Target, a bacterial barstar (barnase inhibitor) domain-containing protein: MPHTATADPFGPVIFTYSRRQAIEDGVLVDVTEAAREAGFRIPVALSRNAWNRLVALPDGYRGFQDEAGRLWDVLWMARHHALRAADSDRVTMCVLVRDVRKDLRDSDRPPRRHFPIVAIGPGDHAEPVITIMFPEDD

Starting antibody Fv, with VH and VL each numbered sequentially: VH: QVQLVQSGAEVKKPGASVKVSCKAFGYTFTKYAMHWVRQAPGQGLEWVGWINPRNGETNYAQKFQGRVTMTRDTSISTAYMELSRLRSDDTAVYYCARLSRLLPYFDIWGQGTMVTVSS VL: DIQMTQSPSSVSASVGDRVTIACRASESISIYLNWYQQRPGKAPQLLIYAADDLHSGVPSRFSGSGSGTDFTLTINSLQPEDFATYYCQQLYSTPYTFGGGTKLEIK

All structures and binding effects described here are computed predictions rather than measurements.

## Mutant 1: VL S30M

VL S30M, in CDR-L1, is a poorer predicted binder than the starting design. The serine hydrogen-bonds to target R36, whereas the methionine cannot be placed with confidence. Methionine has no hydroxyl, so loss of that bond is a likely cause. The starting sequence remains the working design.

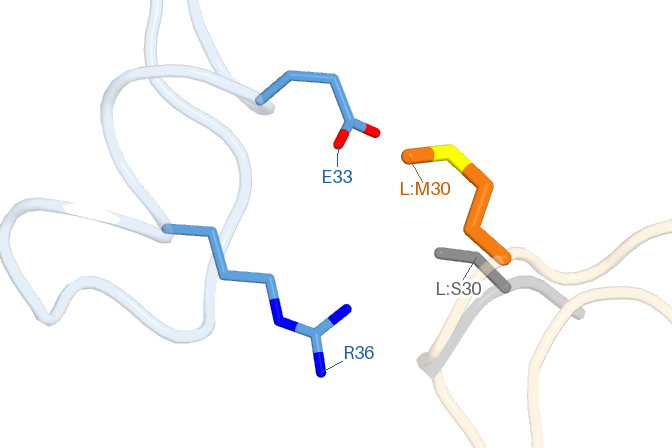
VL S30M near target E33 and R36, with the old side chain in gray, the new one in orange and target residues in blue. Throughout, dashed lines are the polar contacts of just the one model drawn; a bond that most other predictions lack is treated as absent in the text.

## Mutant 2: VL L91N

With VL L91N in CDR-L3, computed binding goes down sharply. The leucine rests against target E127, and the asparagine has no reliable modeled position. The two are similar in size, which suggests that the shape or nonpolar surface of leucine matters here, even beside a charged target residue.

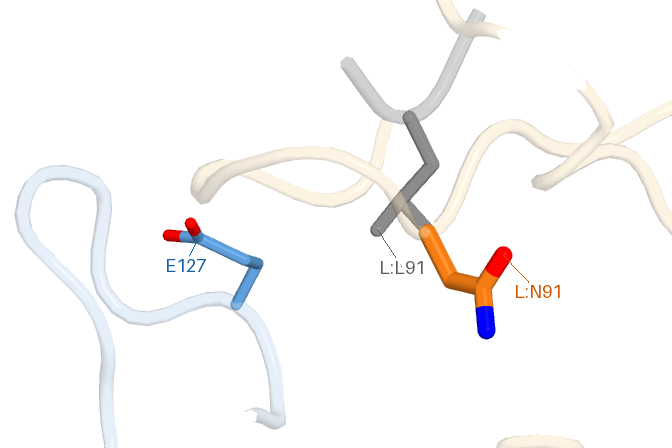
VL L91N beside target E127.

## Mutant 3: VH Y32K/VL Y32A

The pair VH Y32K/VL Y32A, in CDR-H1 and CDR-L1, is disfavored by the calculation. In the working design, VH Y32 hydrogen-bonds to target D87 and VL Y32 lies against target P43. The placement of both replacements is uncertain. Lysine could in principle pair with an aspartate, while alanine cannot cover a proline as an aromatic ring does, but the cost cannot be assigned to either edit alone.

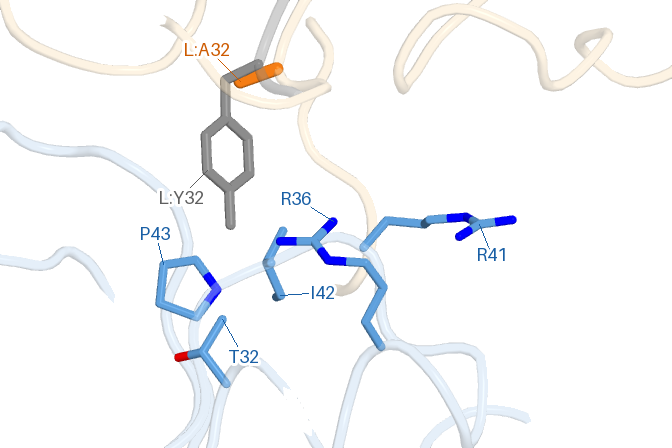
VL Y32A with target T32, R36, R41, I42 and P43.

## Mutant 4: VH P53A/L103E

VH P53A/L103E, spanning CDR-H2 and CDR-H3, comes out ahead in the prediction. Neither proline nor alanine at VH 53 keeps a consistent contact with the target. At VH 103, glutamate only grazes target R41, I42 and P128, as leucine does, so the contacts do not explain the gain. A negative charge near target R41 may help, as may a change in CDR-H2 flexibility. Both edits enter the working design.

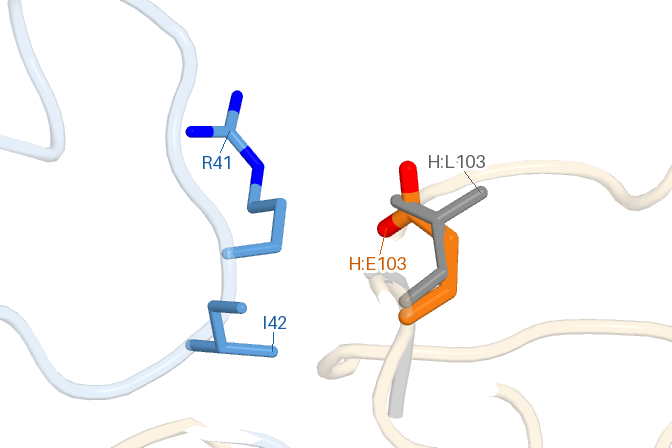
VH L103E near target R41 and I42.

## Mutant 5: VL D53Y

The predicted effect of VL D53Y, in CDR-L2, is strongly negative. The aspartate forms a salt bridge with target R41, and the model gives the tyrosine no dependable position. Removing the charge and adding a bulky ring beside the arginine may both contribute.

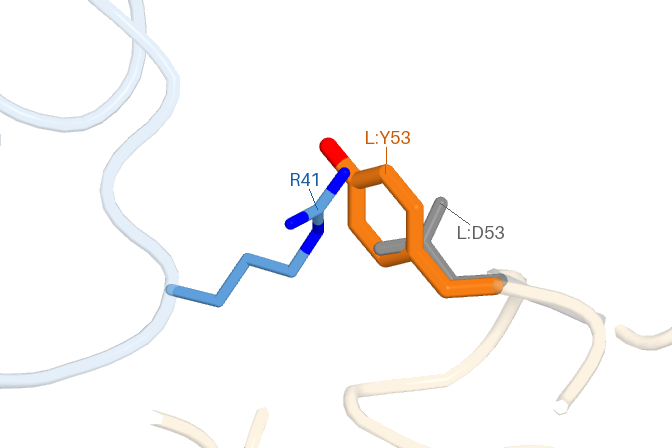
VL D53Y beside target R41.

## Mutant 6: VH R101N

VH R101N, in CDR-H3, is a much poorer predicted binder than the working design. The arginine donates a hydrogen bond to the backbone of target S88 and lies against target I120. Where the asparagine sits is unresolved. Although it can also donate hydrogen bonds, it is probably too short to serve both the polar and the nonpolar site.

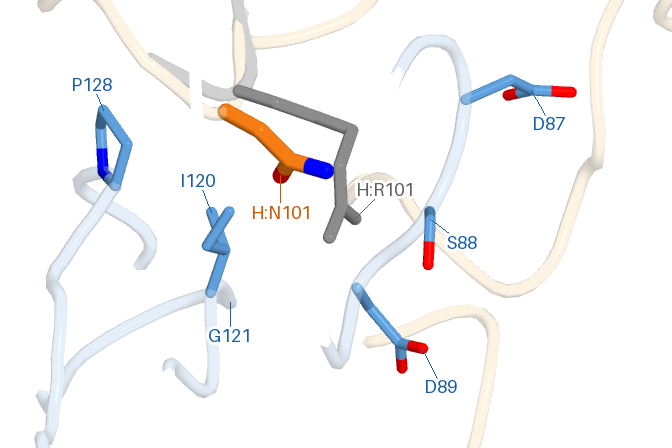
VH R101N among target D87, S88, D89, I120, G121 and P128.

## Mutant 7: VL T94S

Computed binding goes down with VL T94S in CDR-L3. The threonine sits against target H125 and hydrogen-bonds to it through both backbone and side chain. Serine keeps the packing but loses the bonds, despite retaining a hydroxyl. VL S93 also loses contact with target H125 and VL Y96 loses its bond to the target E127 backbone, while VH W50 gains contact with the histidine. The branched threonine may help hold this loop in register.

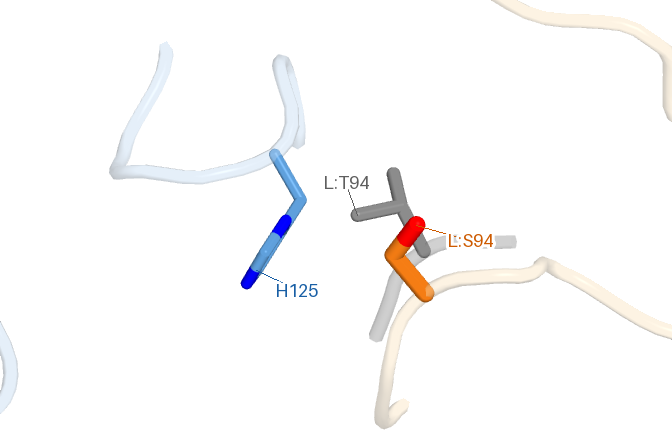
VL T94S beside target H125.

## Mutant 8: VL S93K

VL S93K, also in CDR-L3, is favored by the calculation. Both serine and lysine lie against target H125, and elsewhere VH T28 gains packing with target D87. The local contacts offer no clear explanation. Lysine may present more surface to the histidine or suit the acidic character of the target, although no new salt bridge appears. The edit is carried forward.

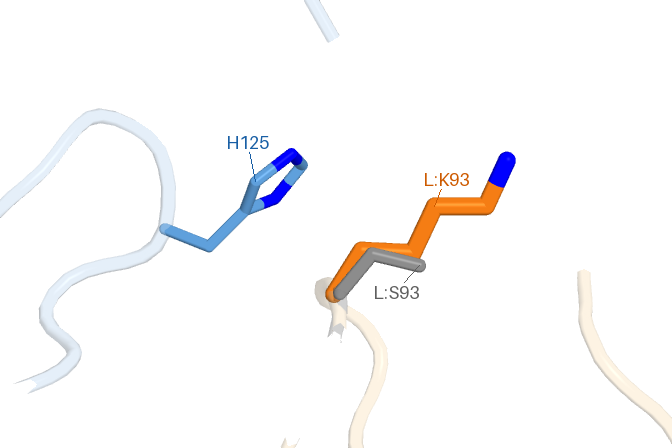
VL S93K next to target H125.

## Mutant 9: VH E103M

VH E103M, in CDR-H3, comes out behind the working design in the prediction. Methionine keeps the glancing contacts with target I42 and P128 but not the one with R41. The salt bridge from VH R54 to target D89 and the packing of VL L91 against target E127 also disappear. The result fits a useful negative charge near target R41, though it does not establish which edit produces the gain in mutant 4. Glutamate stays.

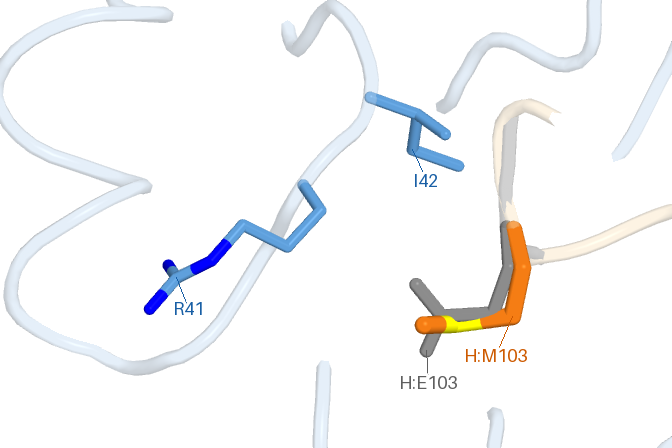
VH E103M near target R41 and I42.

## Mutant 10: VH R101Q/VL L91M

For VH R101Q/VL L91M, which alters both CDR3 loops, the predicted effect is large and negative. The arginine bonds to the backbone of target A86 and S88 and packs against D87 and I120, whereas glutamine only skims this region. At VL 91, methionine makes no lasting contact in place of the one between leucine and target E127. VH T28 also loses its hydrogen bond and packing with target D87. Either edit could be responsible, since both positions are sensitive to other single edits.

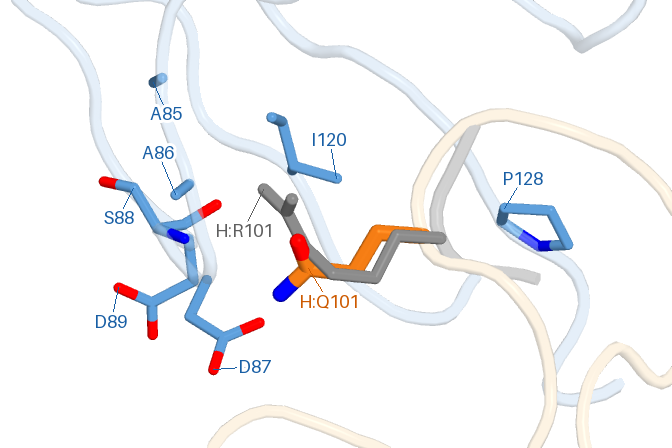
VH R101Q with target A85 through D89, I120 and P128.

## Mutant 11: VL T94L/Y96F

VL T94L/Y96F, in CDR-L3, leaves computed binding essentially unchanged. Leucine keeps the backbone hydrogen bond and packing with target H125 but gives up the side-chain bond. Phenylalanine loses the tyrosine's bonds to the backbone of target H125 and E127 and only brushes the histidine. The hydroxyls may be dispensable, or the larger nonpolar side chain at VL 94 may offset their loss. Neither edit is kept.

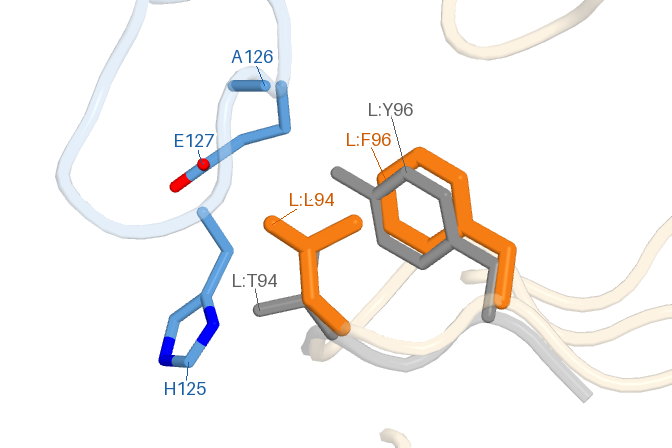
VL T94L/Y96F with target H125, A126 and E127.

## Mutant 12: VH A33V

With VH A33V in CDR-H1, computed binding goes up. Alanine makes no persistent contact, while valine reaches target P122 and A126. Its added methyl groups probably fill space against this small nonpolar patch. That appears to outweigh the loss of the bond from VH R101 to the target A86 backbone and of the contact between VL L91 and target E127. Valine joins the working design.

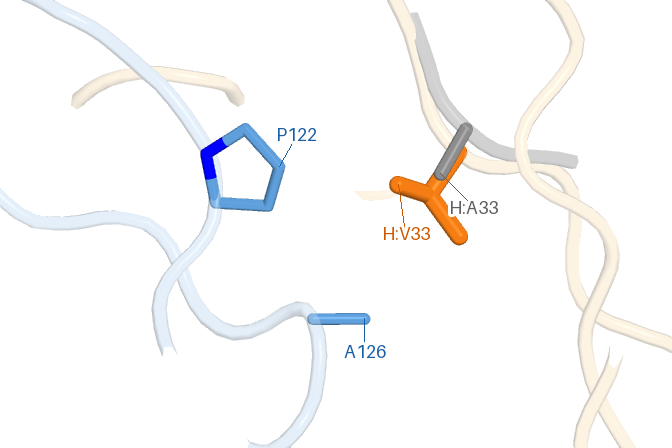
VH A33V beside target P122 and A126.

## Mutant 13: VH K31R/VL D53P

The calculation disfavors VH K31R/VL D53P, in CDR-H1 and CDR-L2. Arginine retains the lysine's packing with target D87 and D89 and its salt bridge to D89, and adds a hydrogen bond to the D87 backbone. Proline still lies against target R41 but cannot replace the aspartate's salt bridge. Loss of that bridge is a plausible cause, consistent with VL D53Y, although neither of the present edits is tested alone.

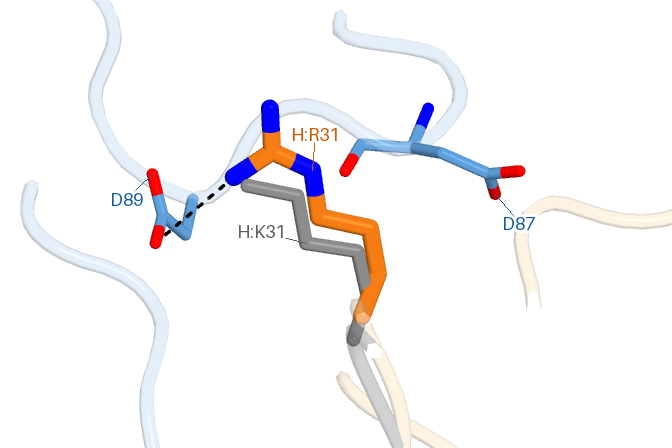
VH K31R with target D87 and D89.

## Mutant 14: VH P104Y

VH P104Y, in CDR-H3, comes out far behind in the prediction. The proline fits against target R41 and I42, and no trustworthy placement emerges for the tyrosine. The site may be too tight for an aromatic side chain, or the loop may depend on the backbone restraint that proline supplies.

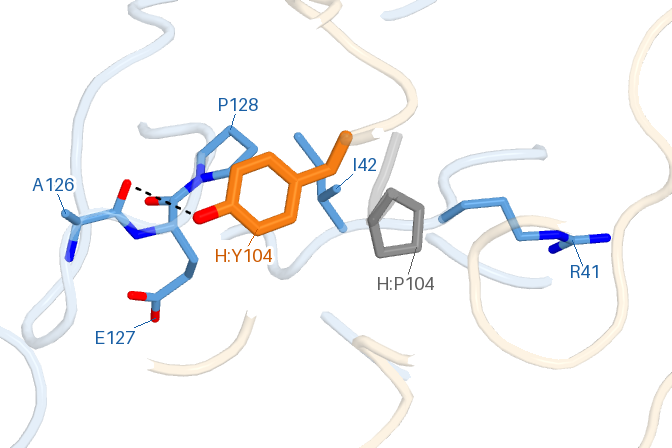
VH P104Y among target R41, I42, A126, E127 and P128.

## Mutant 15: VH P104W

VH P104W, at the same position, is strongly disfavored by the calculation. Tryptophan packs against target P43, E127 and P128 instead of R41 and I42. VH R101 gains a bond to the target I120 backbone, but VH R54 loses its salt bridge to target D89, and VH L99 and VL Y32 lose contact with target E127 and P43, respectively. The large ring appears to displace its neighbors. Together with the tyrosine result, this points to a preference for the compact proline.

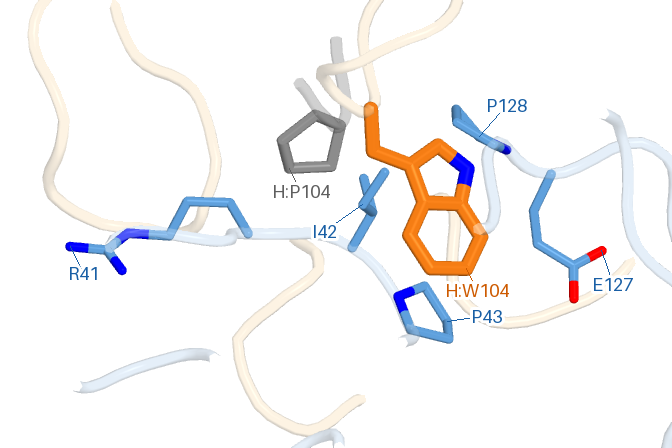
VH P104W among target R41, I42, P43, E127 and P128.

## Final design

The best design of the series carries VH A33V/P53A/L103E and VL S93K. It is a much better predicted binder than the starting design, and its interface is modeled with confidence.

Final sequence: VH: QVQLVQSGAEVKKPGASVKVSCKAFGYTFTKYVMHWVRQAPGQGLEWVGWINARNGETNYAQKFQGRVTMTRDTSISTAYMELSRLRSDDTAVYYCARLSRLEPYFDIWGQGTMVTVSS VL: DIQMTQSPSSVSASVGDRVTIACRASESISIYLNWYQQRPGKAPQLLIYAADDLHSGVPSRFSGSGSGTDFTLTINSLQPEDFATYYCQQLYKTPYTFGGGTKLEIK

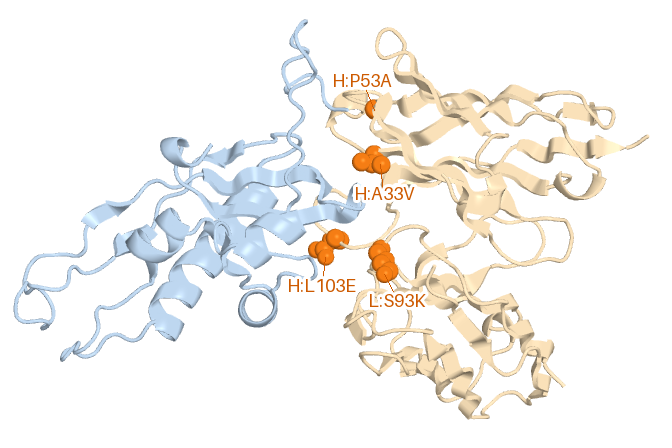
The whole final complex, with the target in pale blue, the binder in pale orange and side chains that differ from the start as orange spheres.

## What the target wants from a binder

Around target R41, the predictions favor acidic side chains and compact packing: aspartate at VL 53 for the salt bridge, glutamate nearby at VH 103, and proline at VH 104 against target R41 and I42. Alongside, serine at VL 30 offers a hydroxyl to target R36, and the ring of VL Y32 covers target P43.

At the target loop from D87 to D89, the favored design presents positive charges and hydrogen bond donors. Arginine at VH 101 has the clearest support, reaching both the target S88 backbone and I120. VH K31 and R54 pair with target D89, while VH T28 and Y32 bond to target D87, although no single edit tests these roles.

Along target P122 to P128, the predictions favor valine over alanine at VH 33, lysine over serine at VL 93, and threonine over serine at VL 94. Leucine at VL 94 is tolerated together with phenylalanine at VL 96. Leucine is also preferred at VL 91, though its contact with target E127 does not persist in the final model. Further packing comes from unedited nonpolar residues: VH W50 on target A126, VH L99 on target E127 and P128, and VH L102 on target A82, L83 and I120.

The predictions argue most strongly against large aromatics at VH 104, shorter neutral side chains at VH 101, asparagine at VL 91, and tyrosine in place of the acid at VL 53.